Nanobody swaps against a Hymenobacter DUF3108 domain-containing protein

A phenylalanine on a proline-rich target loop was the most distinctive residue of the site, with side chains from the starting nanobody's CDR1, CDR2 and framework gathered around it. The target was a DUF3108 domain-containing protein from Hymenobacter.

Target sequence: MNRFLTFALPRPALLLGGALLALTSCSTTSRISMQVPAQLSAAAPLPVTGKQGFRHSYQFGEFATAQVKQGWFSTAAWSWGNAAGGWLPAPVWFDQTRARQKSSFTMQPVGGTAWEAQCAFFAHSDDLRLSPTPNSNVGVTLFSEELYSSIIKAPNQPTWQLILESKNQLGDRPQFARGTLSNGDSVLQVRPIAQLLRRDGRPMTLPFGVPVGYEFARPDGSVVAAVELMGRGRVWVAPTLTPAVKGPVAAALTAMLIHQQRM

Starting nanobody: QVQLVESGGGLVQAGGSLRLSCAASGIISRIYLMGWYRQAPGKERELVAGILVVTGTRYYADSVKGRFTISRDNAKNTVYLQMNSLKPEDTAVYYCAALDRYTLDFDYWGQGTQVTVSS

The predicted pose of the binder on its target:
Amino acid sequence: MNRFLTFALPRPALLLGGALLALTSCSTTSRISMQVPAQLSAAAPLPVTGKQGFRHSYQFGEFATAQVKQGWFSTAAWSWGNAAGGWLPAPVWFDQTRARQKSSFTMQPVGGTAWEAQCAFFAHSDDLRLSPTPNSNVGVTLFSEELYSSIIKAPNQPTWQLILESKNQLGDRPQFARGTLSNGDSVLQVRPIAQLLRRDGRPMTLPFGVPVGYEFARPDGSVVAAVELMGRGRVWVAPTLTPAVKGPVAAALTAMLIHQQRM
Amino acid sequence: QVQLVESGGGLVQAGGSLRLSCAASGIISRIYLMGWYRQAPGKERELVAGILVVTGTRYYADSVKGRFTISRDNAKNTVYLQMNSLKPEDTAVYYCAALDRYTLDFDYWGQGTQVTVSS
Repeated sequence: MNRFLTFALPRPALLLGGALLALTSCSTTSRISMQVPAQLSAAAPLPVTGKQGFRHSYQFGEFATAQVKQGWFSTAAWSWGNAAGGWLPAPVWFDQTRARQKSSFTMQPVGGTAWEAQCAFFAHSDDLRLSPTPNSNVGVTLFSEELYSSIIKAPNQPTWQLILESKNQLGDRPQFARGTLSNGDSVLQVRPIAQLLRRDGRPMTLPFGVPVGYEFARPDGSVVAAVELMGRGRVWVAPTLTPAVKGPVAAALTAMLIHQQRM
Repeated sequence: QVQLVESGGGLVQAGGSLRLSCAASGIISRIYLMGWYRQAPGKERELVAGILVVTGTRYYADSVKGRFTISRDNAKNTVYLQMNSLKPEDTAVYYCAALDRYTLDFDYWGQGTQVTVSS
């Protein structure tokens, strides 16, 4: 064996300089997990696997994707000055930003029905900006909106639609996406999960309440599926779901992973 | 990876103003949220302001609301913190930080810039 000494000399050397910053990163990434809804605590988590990079694929439990396509993530922005003081230099600008992306995939259980998903993302923001001096750039978001939708279809099955929306207005705390997965007769509420657990079981949240996953619940409040969006992801599915519901749910979970992990 | 470089710190009298800048480079599509943390001597690090990259939605801690304004120049991938009506309790090292879209963790940090507000 070659003596490539990994000179990782001892831990004292690792404490020099940036140890505090490194500990902060390590604490958040290595010691925390999404709090799983209690109704799913008996279900074994399904780790999300598959190829990363250019050839994306997503696999968990019996499900695997095919033909994952992500369209161009495009943005457009417009700005114009509102000369509220007449012909003086415009001290106020109005900015509009839009973003769009389309994606698609097929999600199929082994030996089961293939579900096709067509997904669309839209975001819009209206901002007011003041630049009374070159070094003063004061901006506020008046309104912002995100819409995510996925149409989920299979032969001889009702069409399902995932709709997630968030709207934010000046003065409010950030609101994150929520919505429904439905086929017109059945509906599941799709709700953000912001609660994390440290390794010792203590609860925490990310700043702003940024969600780390989502749960799918019936109108009666029973939770039937969840997804953790951190890292590669994990999935929980209630064993009581029929194949006719489990397929669309799996496709919806996958759509959310693809959207979160966009390239 | 993503690299964050802060600038604009310094010494200022109470009631004065400073503008911090944070330029992001590298794989910009990884960034979900950018924000500013500060750490005063003997205190824990606190988030003072943040901005969601795609929508521009902004958040402020109560202690700075109305005095600090966060903004972003998308073309330059740069976030600014305008700090007005500065108080001695605003004295701290200010860090730019970014939340990674895939890990949902603050994986990227700047080196920090000192802000000192004299009474």

Numbering runs sequentially along each chain rather than by an antibody scheme. Besides that phenylalanine, target Phe208, the starting binder reached target Thr141 and Phe176 through CDR2, and target Val212, Leu229 and Met230 through CDR3. All structures and outcomes here came from a predictive model, not from measurement, and real binding may differ. Each trial was built on and compared with the best design so far, called the parent sequence.

Trial 1. Gly50Trp, Tyr59Met and Thr103Asn were made together, and computed binding went down sharply. In the parent sequence, Tyr59 had rested on target Pro174 and Phe208, while Gly50 and Thr103 only grazed the surface. The variant could not be placed reliably. A tryptophan in place of glycine may have crowded target Phe208, but no swap was tested alone.

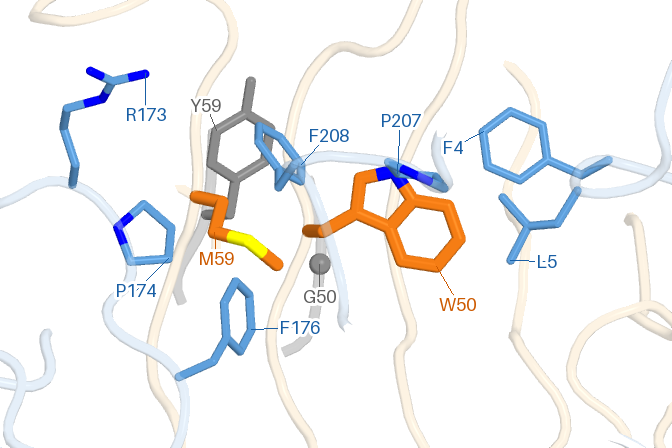
Tyr59Met and Gly50Trp near target Pro174, Phe176 and Phe208, with old side chains gray, new ones orange and target residues blue. The close-ups each come from a single predicted structure, whose polar contacts are dashed; some don't hold up in repeat predictions, and the text doesn't count them.

Trial 2. With Val54Leu, Leu104Phe and Asp105Asn, predicted binding was improved, and this became the parent sequence. In CDR3, Phe104 kept the leucine's contacts with target Val212, Leu229 and Met230 and added Leu206, Val210 and Gln260, suggesting that the ring filled this largely hydrophobic patch more fully. In CDR2, Leu54 settled against target Phe121, whereas valine had only brushed Arg262. Binder position 105 made no lasting contact in either form. The nanobody also shifted, gaining hydrogen bonds to target Ser144 and Thr97.

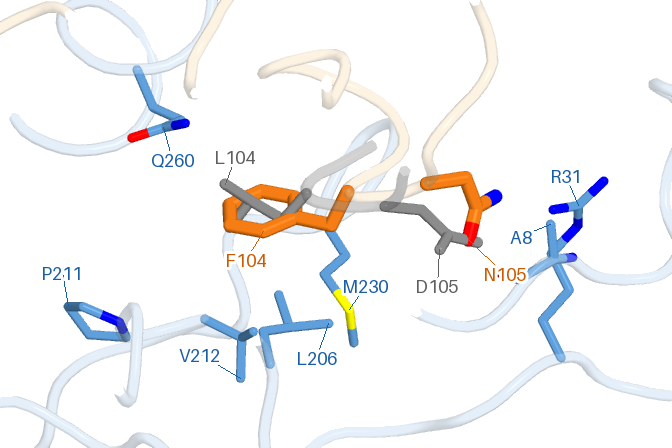
Leu104Phe and Asp105Asn, shown with target Leu206, Val212, Met230 and Gln260.

Trial 3. Phe104Leu, on its own, came out far behind in the prediction. Of the ring's partners, leucine held only target Val212 and Met230, and the binder moved, losing hydrogen bonds to target Thr97 and the Gln260 backbone. This reversal isolated position 104 and implied that hydrophobicity was not enough there without the ring's reach.

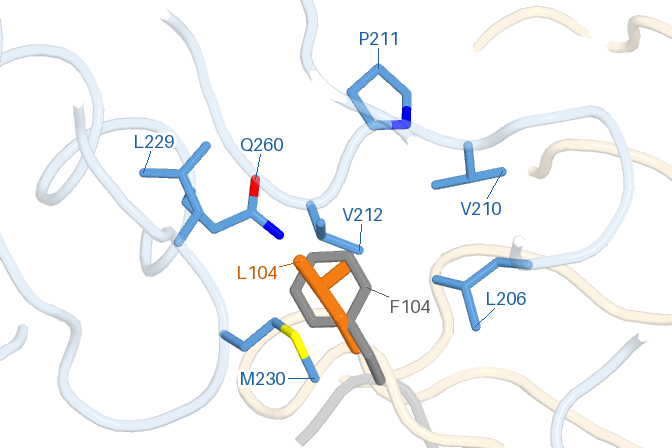
Phe104Leu among target Leu206, Val210, Val212, Leu229 and Met230.

Trial 4. After the single CDR2 swap Tyr59Trp, computed binding went up, and the tryptophan was carried forward. Old and new rings both lay against target Phe208, while binder Thr55 gained a contact with target Glu146. The broader indole may have covered the phenylalanine better, though the contacts alone did not establish that.

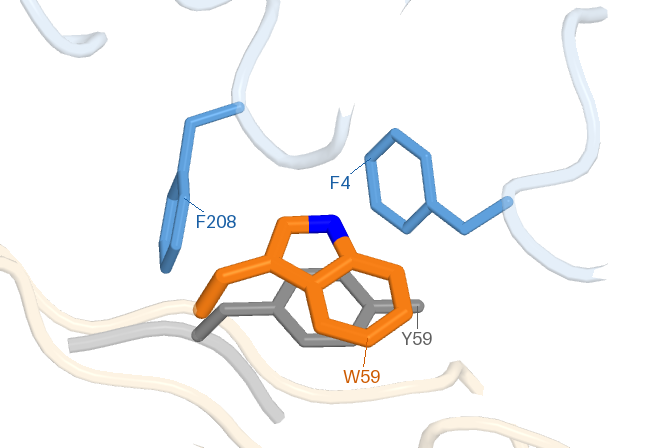
Tyr59Trp with target Phe4 and Phe208.

Trial 5. Arg101Lys, Thr103Lys and Phe106Ala, all in CDR3, greatly reduced predicted binding. Binder Arg101 had hydrogen-bonded to target Gln260, Phe106 had leaned on target Phe7 and Pro207, and Thr103 had no regular partner. No dependable complex emerged for the variant. Losing the ring was one possible cause, and extra positive charge in a loop already near target Arg262 was another.

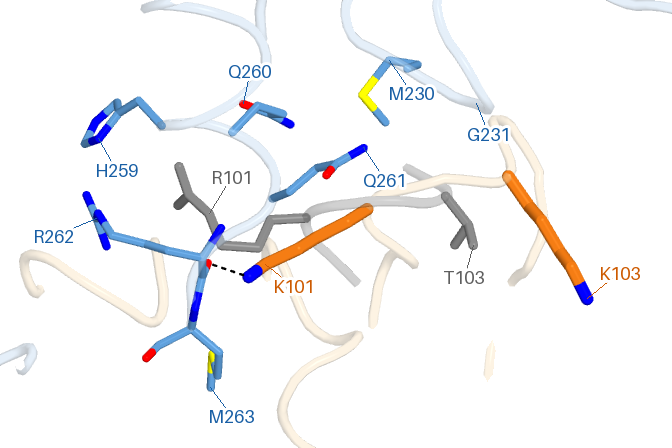
Arg101Lys and Thr103Lys near target Met230, Gly231, Gln260 and Arg262.

Trial 6. Arg101Tyr was tried alone, and computed binding went down steeply. The swap removed a positive charge from beside target Arg262, which might have eased repulsion, yet the model found no convincing placement. The rigid aromatic ring perhaps did not fit where the flexible arginine had bonded to target Gln260.

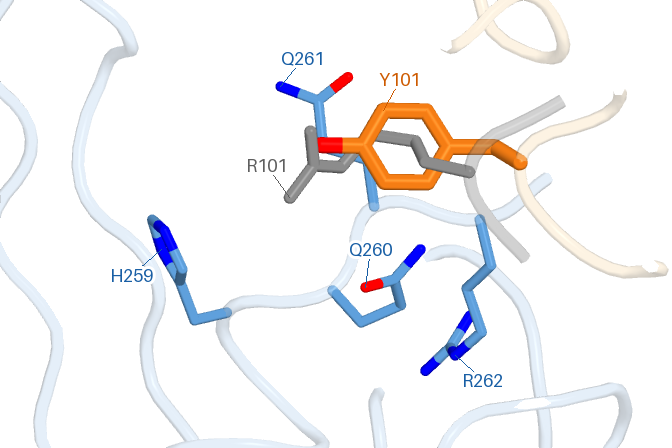
Arg101Tyr beside target His259, Gln260, Gln261 and Arg262.

Trial 7. The combination of Tyr32Gly and Leu33Ile in CDR1 with Thr55Asn and Gly56Ala in CDR2 came out well behind in the prediction. Binder Ile33 still met target Phe208, but Gly32 gave up the tyrosine's contact with target Val210. The backbone hydrogen bonds from binder positions 55 and 56 to target Ser144 and Thr141 disappeared as the nanobody moved. Glycine may have permitted a close approach that alanine could not, although the swaps' effects were inseparable.

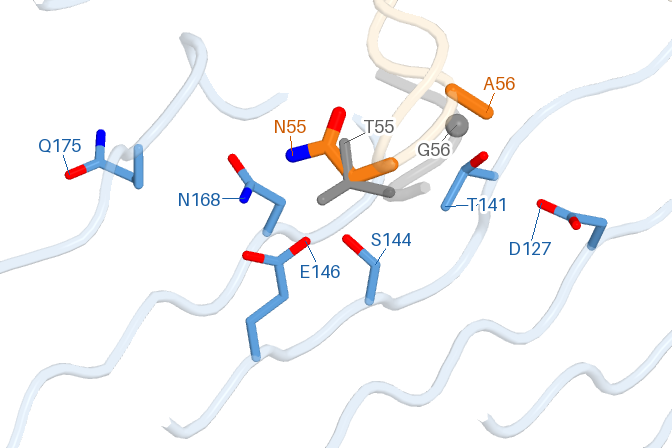
Thr55Asn and Gly56Ala with target Thr141, Ser144, Glu146 and Asn168.

Trial 8. Arg101Asn left predicted binding essentially unchanged, so the parent sequence kept its arginine. Asparagine preserved the bond from the binder's backbone to target Gln260, but lost the bond to that residue's backbone, along with both the packing and the charge conflict at target Arg262. Arginine thus seemed dispensable, with a small polar replacement tolerated where tyrosine had not been.

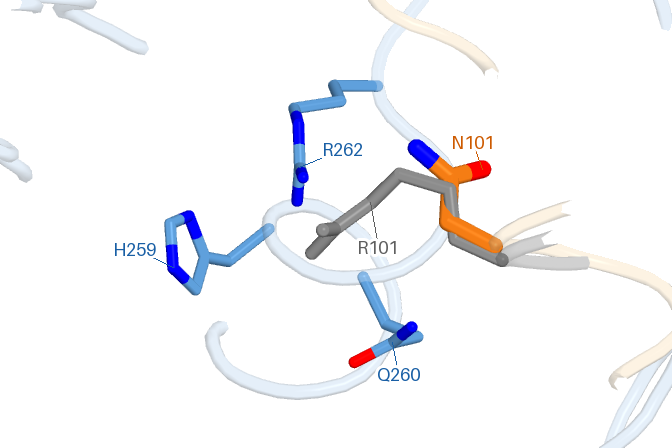
Arg101Asn near target His259, Gln260 and Arg262.

Trial 9. With Leu33Trp in CDR1, predicted binding was strongly reduced. Both side chains touched target Phe208, so the contacts offered little explanation. The binder did change position, hinting that the indole was too large for the leucine's space.

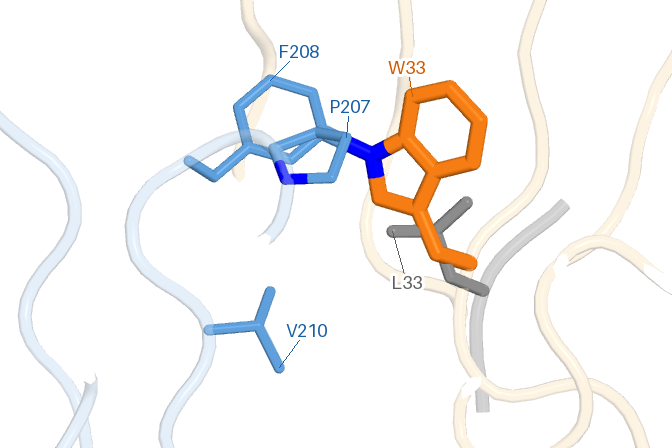
Leu33Trp beside target Pro207, Phe208 and Val210.

Trial 10. Leu52Asn, Val53Thr and Arg58Thr in CDR2, together with Phe106Met in CDR3, came out ahead in the prediction and entered the parent sequence. Locally, contacts were mostly lost. Asn52 dropped the leucine's packing against target Phe176 and Phe208, and Thr58 surrendered the arginine's salt bridge to target Asp127 and hydrogen bond to Thr141. Met106 kept target Pro207, and binder position 53 stayed out of contact. The benefit may have come from the accompanying shift, in which binder Thr57 bonded to target Ser144, Trp59 reached target Pro174 and framework Leu47 met target Phe208. No single swap could be credited.

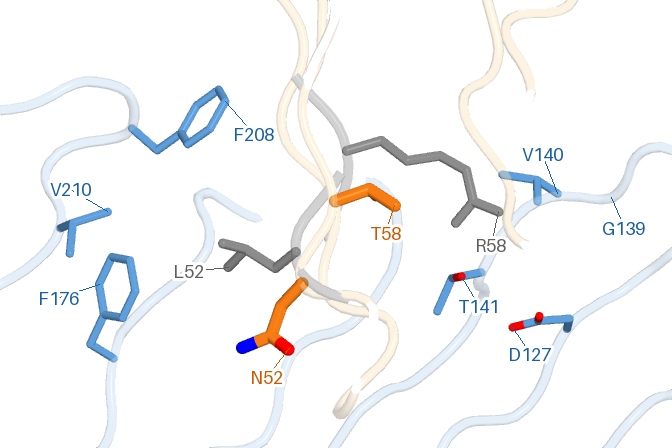
Arg58Thr and Leu52Asn with target Asp127, Thr141, Phe176 and Phe208.

Trial 11. Tyr32Pro, Trp59Phe and Leu99Phe sent computed binding far down. Binder Tyr32 and the CDR3 residue Leu99 had both touched target Val210, and Trp59 had spanned target Pro174, Phe176 and Phe208. The variant had no trustworthy docked structure. Proline may have distorted CDR1, the smaller ring at 59 may have covered less surface, or the new ring at 99 may have clashed.

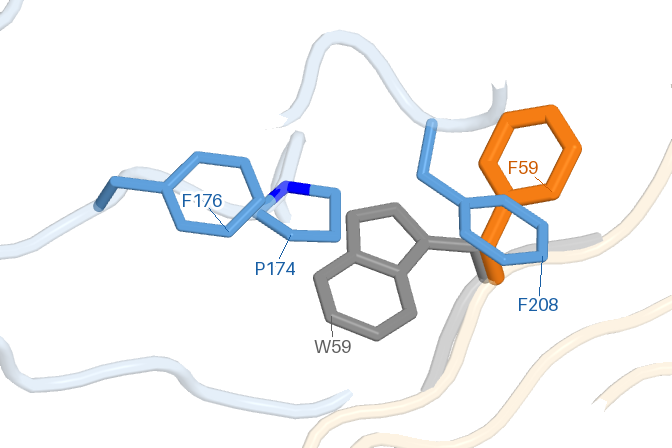
Trp59Phe, with the variant laid onto the earlier design's pose, near target Pro174, Phe176 and Phe208.

Trial 12. When Leu54Lys, Thr58Val and Phe104Leu were combined, predicted binding was much reduced. Lys54 kept target Phe73 but traded Phe121 for Met263, and Val58, like the threonine, hardly reached the target. Leu104 lost target Leu206, Val210 and Gln260, echoing trial 3. That loss probably contributed, and a charge beside the target's phenylalanines may have added to the cost.

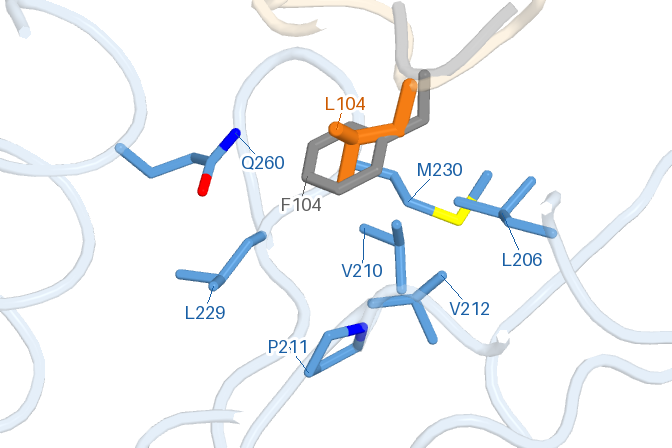
Phe104Leu shown with target Leu206, Val210, Val212, Met230 and Gln260.

Trial 13. The CDR3 swap Tyr102Thr came out behind in the prediction. Threonine retained the backbone-to-backbone hydrogen bond and packing with target Gly231, but lost the tyrosine's contacts with target Arg232 and Gln261, including a hydrogen bond to the Arg232 backbone. The long, polar-tipped ring therefore appeared to add something beyond the main-chain pairing.

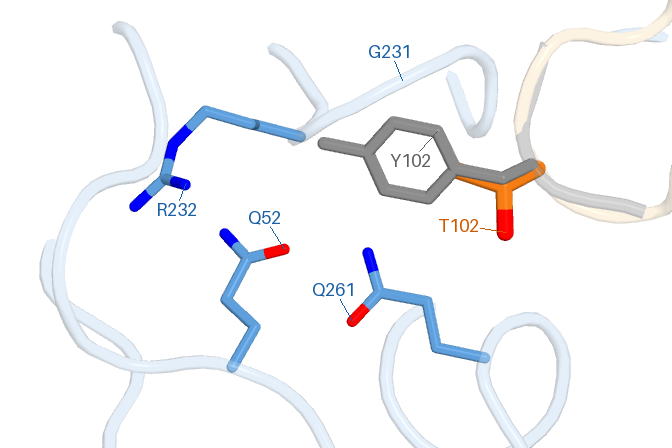
Tyr102Thr near target Gly231, Arg232 and Gln261.

Trial 14. With Leu54Pro, Gly56Arg and Phe104Trp, computed binding went down by a wide margin. Binder Leu54 had lain against target Phe73 and Phe121, Gly56 had bonded to target Thr141, and Phe104 had occupied the hydrophobic patch. The variant's placement was too uncertain to read new contacts. Proline and arginine could have disrupted the CDR2 backbone, or tryptophan could have overfilled the patch.

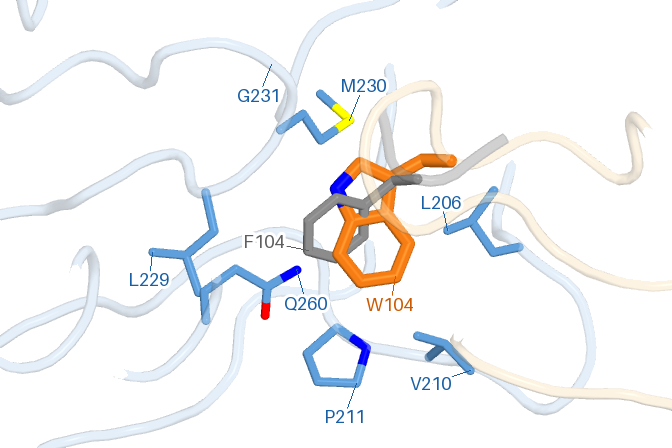
Phe104Trp among target Leu206, Val210, Leu229 and Met230.

The best design overall was that of trial 10, which came out far ahead of the starting nanobody in the prediction and had a confidently modelled interface. It carried Leu52Asn, Val53Thr, Val54Leu, Arg58Thr, Tyr59Trp, Leu104Phe, Asp105Asn and Phe106Met.

Final nanobody: QVQLVESGGGLVQAGGSLRLSCAASGIISRIYLMGWYRQAPGKERELVAGINTLTGTTWYADSVKGRFTISRDNAKNTVYLQMNSLKPEDTAVYYCAALDRYTFNMDYWGQGTQVTVSS

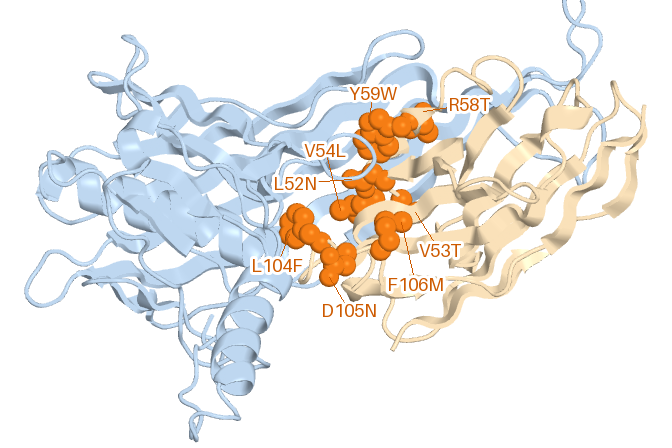
The whole final complex, with the target pale blue, the binder pale orange and side chains that differ from the start as orange spheres.

The predictions favored a binder with well-sized aromatic residues on the target's hydrophobic surfaces. Single swaps supported phenylalanine at binder position 104, against target Leu206, Val210, Val212, Leu229 and Met230; tryptophan at 59, against target Phe208; and tyrosine at 102, beside target Gly231 and Arg232. Binder position 33 preferred leucine to tryptophan, and 101 accepted arginine or asparagine, both of which kept the backbone bond to target Gln260. Less certainly, grouped swaps argued for keeping binder Tyr32, a hydrophobic Leu54 near target Phe121, and Gly56 beside target Thr141. The clearest things to avoid, for predicted binding, were shrinking the binder's side chains at 102 or 104 and introducing bulky rings at 33 or 101.